Engineer: The target is an actinomycete thioesterase family protein: MRIIEEARHTFLGHPVTPHAPGGLLDLVPSHIQHLVRRQDIEYRDELWYQAEPFLVDVWVSAVGTTSFRLGSAIRTSADAEPAVTAEAVIVLVDLETGKPWPIPCEIGGQFTGSVIPQ

The starting nanobody, numbered sequentially, is: QVQLQESGGGLVQAGGSLRLSCAASGGTSSINVMGWFRQAPGKEREFVAASSLSSGSTYYADSVRGRFTISRDNAKNTVYLEMNSLKPEDTAVYYCAALQYSFDSSGSVKVNRFWGQGTQVTVSS

In silico complex, binder last:
């Protein structure tokens, strides 16, 4: 689902797009690679063409030891139920050590608060 | 088994440039990341730069950001490290590395890391 993938990419702010605005990954050291381990998508309703833009929300739904989960939802309007929901499991690898990266408690707390450097 | 061959090291004056190459062979379809580490005398091996072979994402140590550029040629299974504005502190043996990821049944990532033999870079003042 391209809409969700683009929204997730923007939320994370990863250096693949070096001119993109900052995102969640600004909170981690520059040598930490993220991987999308798994993505589950639920199509709850059909998305029809509309002139108004779809509303896409992305948030951190859980933080694990070396991983975290991103939830996302597509709505046709602010008061509509989500037409599409998704969850992605993001795994972190420390390129310096070659091992999974344990998320420090301080950073994990910032993830759950959805605090993105402004 | 993945095998890595570095080339391009040598002696250069401070402010100069060098380009390192690393060619991978054997089992290359399973490599997720290729990159460079370095080890100066009396110091531990440290990360320099890496590139994801699938996404094209690049990663740099803070000490080299803005001076070094990693690039890749997927057709040749080769990564390059362009080192500019070299400083005496960059003097080290540079090692090519390849990382292969797998996931166990619990979903945990397992990382296998392979090393080349290294190439000497010496930056004179």
């Amino acid at each position: 689902m391209r809409i969700i993938e683009e929204a997730r990419h923007t939320f994370l702010g990863h250096p693949v797009t070096p001119h993109a605005p900052g995102g969640l990954l600004d909170l981690v050291p520059s040598h930490i690679q993220h991987l999308v381990r798994r993505q589950d998508i639920e199509y709850r309703d059909e998305l029809w063409y509309q002139a108004e833009p779809f509303l896409v929300d992305v948030w951190v739904s859980a933080v694990g030891t070396t991983s975290f989960r991103l939830g996302s939802a597509i709505r046709t309007s602010a008061d509509a139920e989500p037409a599409v929901t998704a969850e992605a499991v993001i795994v972190l690898v420390d390129l310096e050590t070659g091992k999974p990266w344990p998320i420090p408690c301080e950073i994990g707390g910032q993830f759950t608060g959805s605090v993105i450097p402004q | 088994q993945v095998q890595l061959q570095e080339s391009g090291g040598g002696l250069v004056q401070a402010g100069g440039s060098l380009r390192l190459s690393c060619a991978a062979s054997g089992g290359t379809s399973s490599i997720n990341v290729m990159g460079w580490f370095r080890q100066a005398p009396g110091k531990e091996r440290e990360f320099v730069a890496a590139s994801s072979l699938s996404s094209g994402s690049t990663y740099y140590a803070d000490s080299v950001r803005g001076r070094f550029t990693i690039s890749r040629d997927n057709a040749k299974n080769t990564v390059y490290l362009e080192m500019n504005s070299l400083k005496p502190e960059d003097t080290a043996v540079y090692y090519c590395a390849a990382l292969q990821y797998s996931f166990d049944s619990s979903g945990s990532v397992k990382v296998n890391r392979f090393w080349g033999q290294g190439t000497q870079v010496t930056v004179s003042s």

How does it sit?

Analyst: Every structure and binding effect here is computed, not measured. The binder's CDR3 covers target strand residues Q33, L35, R37, V91 and V93. Its framework F37 and F47 meet the target loop around E96, while its Y60, D62 and R65 hydrogen-bond to target S30.

Engineer: Round one changes D to E at position 104 and V to I at 111. D104 grazes target R37; V111 rests on target V93 and G98.

Analyst: Predicted affinity holds level, so the start remains the reference. I111 extends to target K99 and P100, and E104 makes a backbone hydrogen bond with target R37, but binder G107 loses its own, perhaps cancelling the gain.

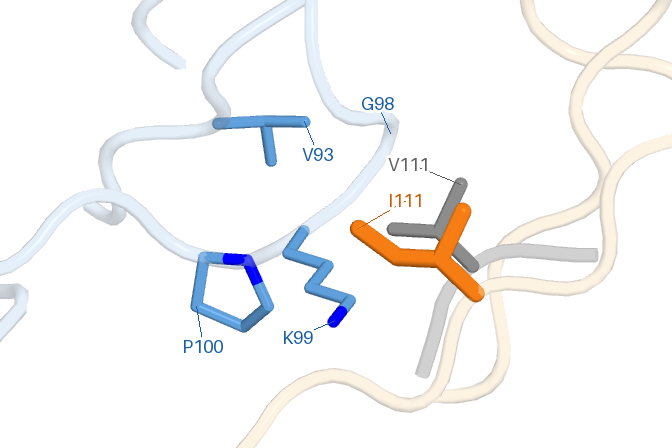
V to I at 111 beside target V93, G98, K99 and P100, with old side chains gray, new orange and target blue. In every panel, a dashed line is a polar contact in that particular model; the text follows the consensus of the predictions, so the two can differ.

Engineer: Next come S to A at 52, Y to F at 101 and K to N at 110. S52 brushes target Q33; Y101 hydrogen-bonds to it and touches target L35 and V93; K110 has no steady partner.

Analyst: This ranks worse, with no reliable pose. Removing hydroxyls near target Q33 may hurt, but no mutation is isolated.

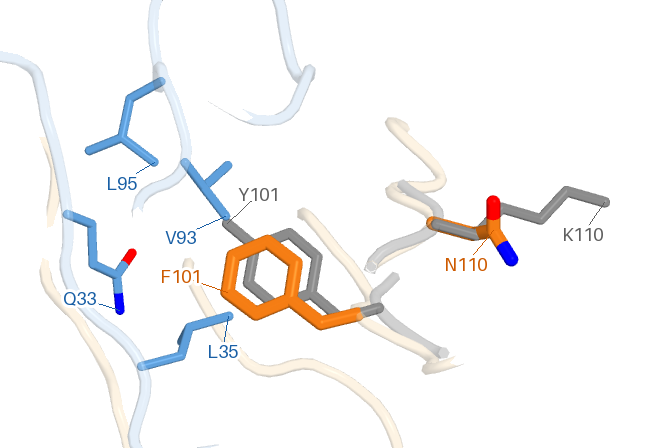
Y to F at 101 and K to N at 110, with target Q33, L35, V93 and L95.

Engineer: What about S to V at 57, Y to R at 101 and R to Y at 113? S57 skims target H14, Y101 holds target Q33, and R113 hydrogen-bonds to the backbone of target E96 and T97.

Analyst: Predicted affinity decreases sharply, and placement is uncertain. Plausibly, charge suits the hydrophobic patch under 101 poorly, and tyrosine cannot reproduce arginine's bonds.

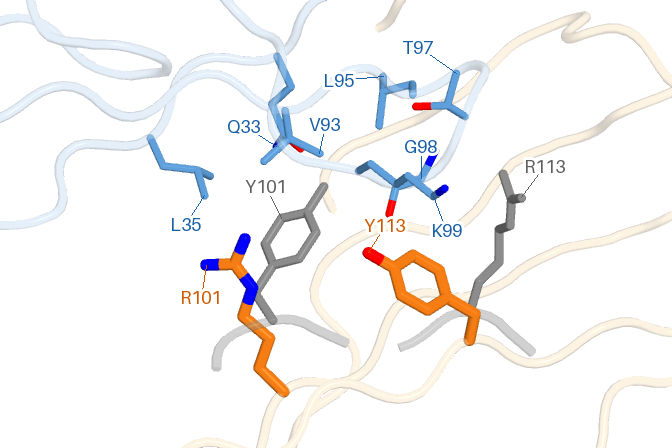
R to Y at 113 and Y to R at 101, overlaid on the reference pose near target Q33, V93 and T97.

Engineer: And S to A at 55, G to Q at 107 and V to R at 111? S55 lacks steady contact, G107's backbone bonds to target R37, and V111 covers target V93.

Analyst: They rank far worse, without a dependable pose. Arginine may crowd a nonpolar site, or the loop may need glycine's flexibility.

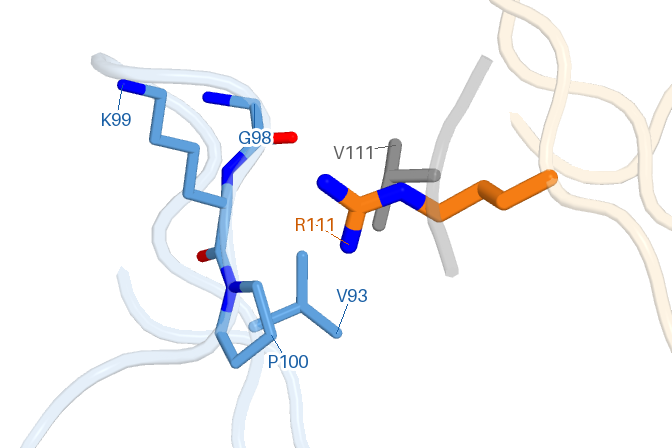
V to R at 111, overlaid on the reference pose by target V93, G98, K99 and P100.

Engineer: Now N to T at 112, which has no lasting target contact.

Analyst: The ranking is essentially unchanged. Threonine finds no partner either, probably explaining the indifference.

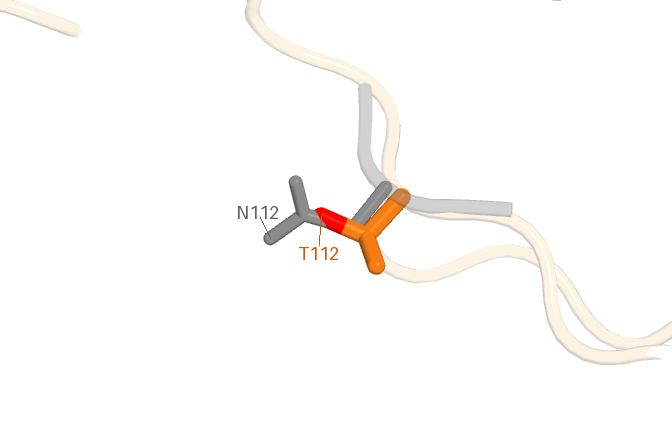
N to T at 112, with no target residue near enough to draw.

Engineer: Take S to T at 55, V to E at 109 and R to A at 113. S55 is free, V109 sits on target V91, V93 and P100, and R113 holds the target backbone.

Analyst: These are expected to reduce affinity greatly, and no convincing pose emerges. Burying glutamate against hydrophobic residues and deleting arginine's bonds are both suspects.

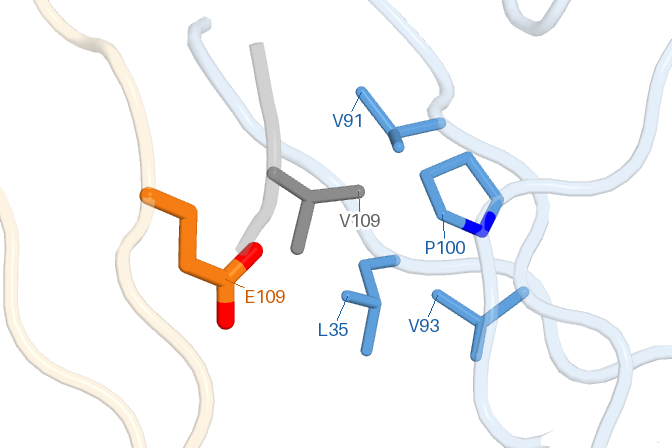
V to E at 109, overlaid on the reference pose against target L35, V91, V93 and P100.

Engineer: Then Y to V at 59, L to I at 99 and F to H at 103? Y59 touches target Q33 and L95, L99 grazes that leucine, and F103 leans on target R37.

Analyst: The variant ranks much worse and cannot be placed confidently. Shrinking one aromatic and making another polar may sacrifice packing.

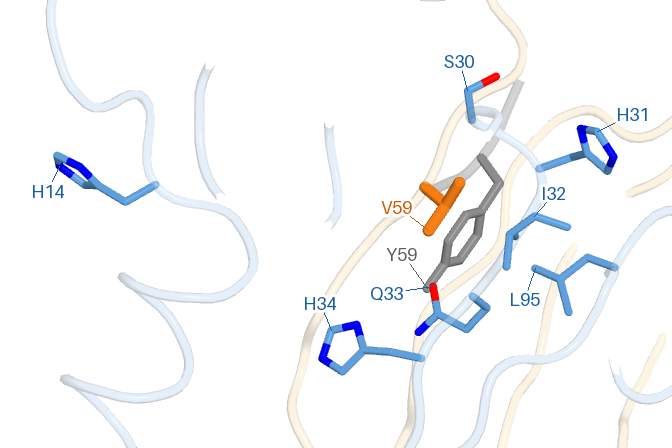
Y to V at 59, near target Q33, H34 and L95.

Engineer: How about G to P at 56, a CDR2 residue without a steady partner?

Analyst: Predicted affinity decreases. Proline reaches target V16, but binder R65 loses its bond to target S30. The stiffer backbone may shift the binder.

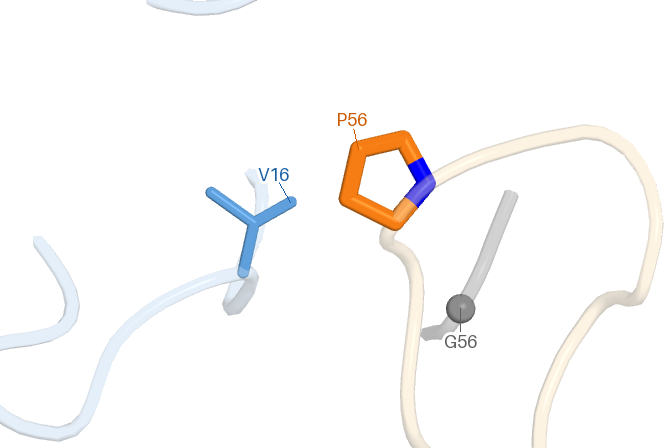
G to P at 56, beside target V16.

Engineer: Next is F to W at 103, where the ring lies on target R37.

Analyst: It ranks better and becomes the reference. Tryptophan keeps that contact and adds target L35 and V91, although binder V109 leaves target V93. The larger ring probably covers more hydrophobic strand surface.

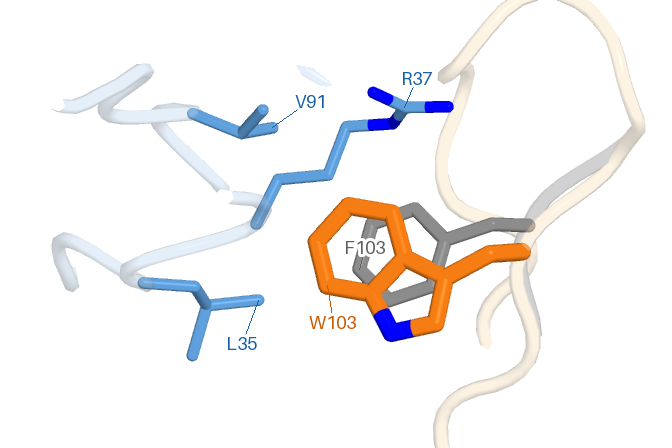
F to W at 103, with target L35, R37 and V91.

Engineer: What of Y to F at 101 alone? Tyrosine now touches target L35 and Q33, hydrogen-bonding to the latter.

Analyst: That is expected to reduce affinity. The ring keeps its packing but loses the bond, suggesting that target Q33 needs a polar partner in this design.

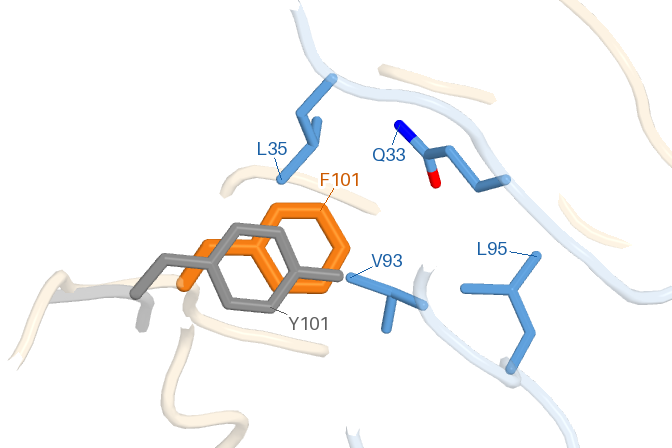
Y to F at 101, with target Q33, L35, V93 and L95.

Engineer: Consider S to W at 52 and R to Y at 113. S52 lightly meets target Q33; R113 now bonds to target T97's backbone and touches target G98.

Analyst: Predicted affinity decreases steeply, with no trustworthy pose. Tryptophan may be too bulky. Every variant replacing R113 has fared badly, though always alongside other mutations.

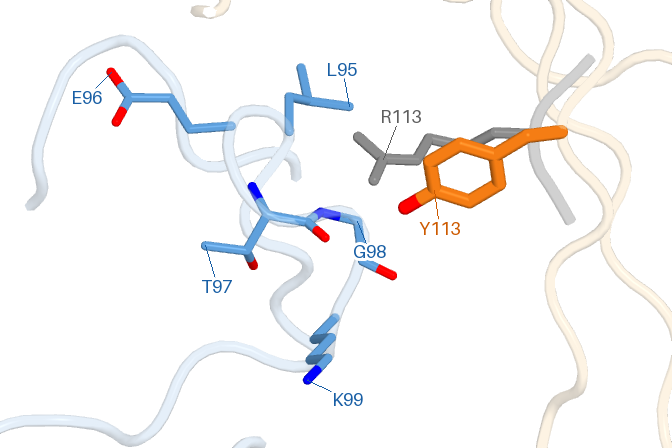
R to Y at 113, overlaid on the reference pose along target L95 to K99.

Engineer: Now Y to K at 59, Y to I at 101 and W to F at 103. Y59 touches target I32, Q33 and L95; Y101 bonds to target Q33; W103 spans target L35, R37 and V91.

Analyst: The combination ranks worse. K59 bonds to target I32's backbone but leaves target L95, I101 retains only target L35, and F103 loses it. Reduced aromatic coverage probably outweighs the new hydrogen bonds.

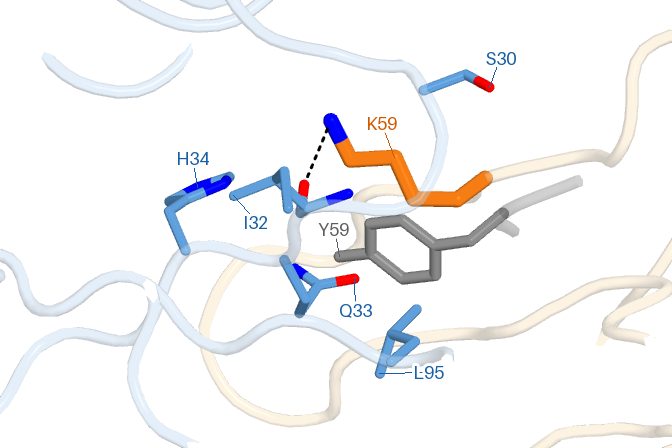
Y to K at 59, near target I32, Q33 and L95.

Engineer: And V to T at 33 with S to N at 57? Binder V33, in CDR1, just reaches target Q33; S57 has no stable contact.

Analyst: Together they are expected to enhance affinity, giving a new reference that keeps W103. T33 hydrogen-bonds to target Q33, while N57 and Y59 bond to target H34. Matching these polar residues likely helps, though the mutations share the credit.

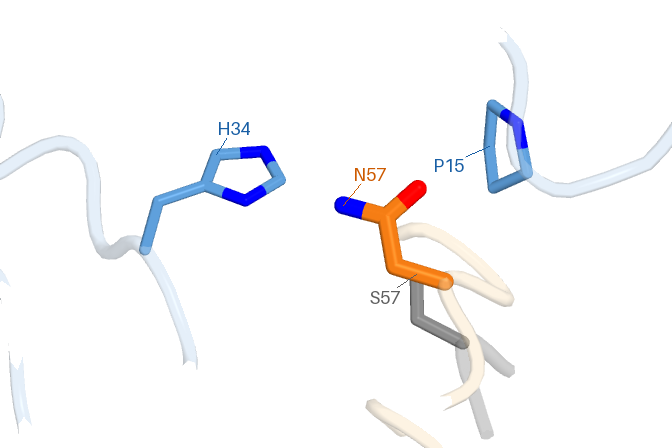
S to N at 57, with target P15 and H34.

Engineer: Then Y to L at 59, L to Y at 99 and Y to F at 101. Y59 bonds to target H34 and touches target I32, Q33 and L95. L99 grazes target L95; Y101 bonds to target Q33.

Analyst: Predicted affinity increases, and all three enter the reference. Y99 lies against target L95 and bonds to its backbone, L59 keeps only target Q33, and F101 covers target Q33, L35 and V93. The bonds to target H34 disappear. F101 hurt on its own earlier, but binder T33 and S52 now bond to target Q33, perhaps making tyrosine's hydroxyl dispensable. Individual contributions remain unresolved.

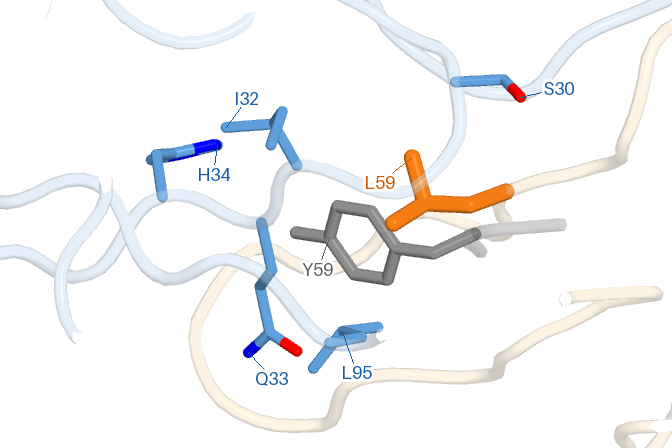
Y to L at 59, near target Q33, H34 and L95.

Engineer: What about T to S at 33, G to L at 56 and N to I at 57? T33 bonds to target Q33, G56 skims target H9, and N57 rests on target H9 and H14.

Analyst: They rank about level, so the reference stays. S33 preserves the bond, L56 finds no partner, and I57 touches target H14 and H34, apparently an even trade.

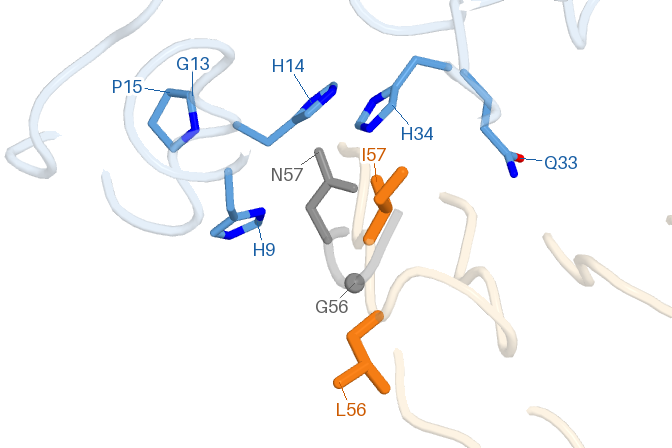
N to I at 57 and G to L at 56, near target H9, H14 and H34.

Engineer: Next, S to M at 54, which brushes target Q33, H34 and L35.

Analyst: Predicted affinity barely moves. Methionine makes no steady contact, and binder S52 and S55 lose theirs with target Q33 and H34, suggesting those contribute little.

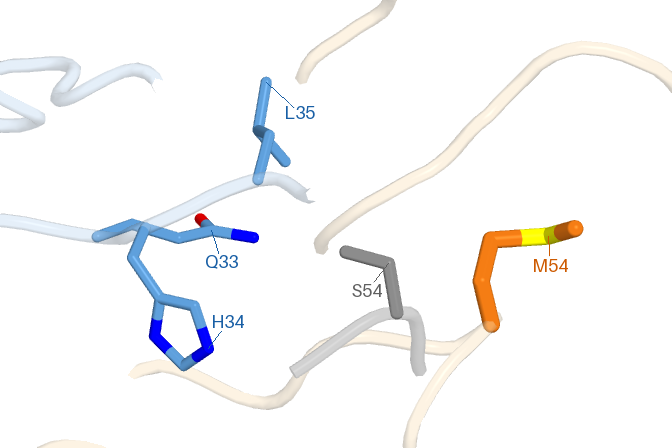
S to M at 54, beside target Q33, H34 and L35.

Engineer: And S to V at 54, replacing the same glancing contacts?

Analyst: Again the ranking is similar. The same contacts go, as does binder N57's with target H14. This edge seems tolerant.

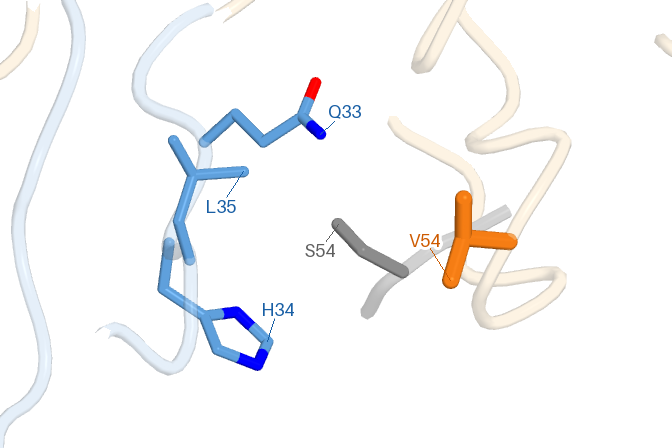
S to V at 54, beside target Q33, H34 and L35.

Engineer: Which design is best overall?

Analyst: The one carrying T33, N57, L59, Y99, F101 and W103. It ranks far better than the start, with moderate confidence in its predicted interface: QVQLQESGGGLVQAGGSLRLSCAASGGTSSINTMGWFRQAPGKEREFVAASSLSSGNTLYADSVRGRFTISRDNAKNTVYLEMNSLKPEDTAVYYCAAYQFSWDSSGSVKVNRFWGQGTQVTVSS

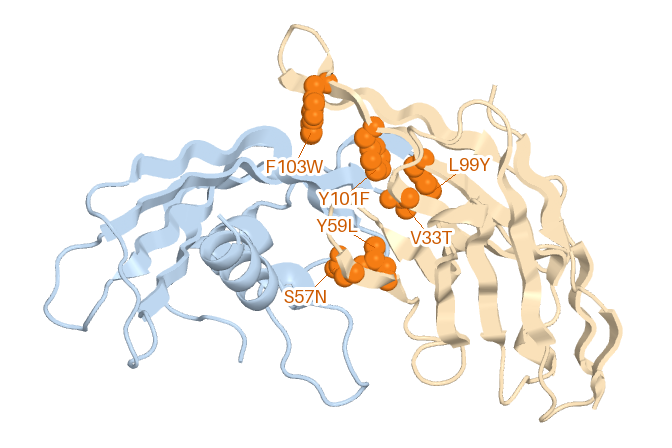
The final complex, target pale blue and binder pale orange, with mutated side chains as orange spheres.

Engineer: So what does this target want?

Analyst: The predictions favor hydrophobic CDR3 coverage of target L35, V91, V93 and P100: an aromatic at binder 101, tryptophan at 103 and aliphatic residues at 109 and 111. Target Q33 wants a hydrogen-bond partner, such as a small hydroxyl residue at binder 33. The target loop at L95 and E96 suits framework phenylalanines 37 and 47, with backbone bonds from binder Y99 and R113. Binder 54 and 112 look permissive.

The predictions disfavor proline at binder 56 and removing the hydroxyl at 101 without another partner for target Q33. Less certainly, since the evidence comes from combined mutations, they argue against charge at binder 101, 109 or 111, bulk at 52, and replacing G107 or R113.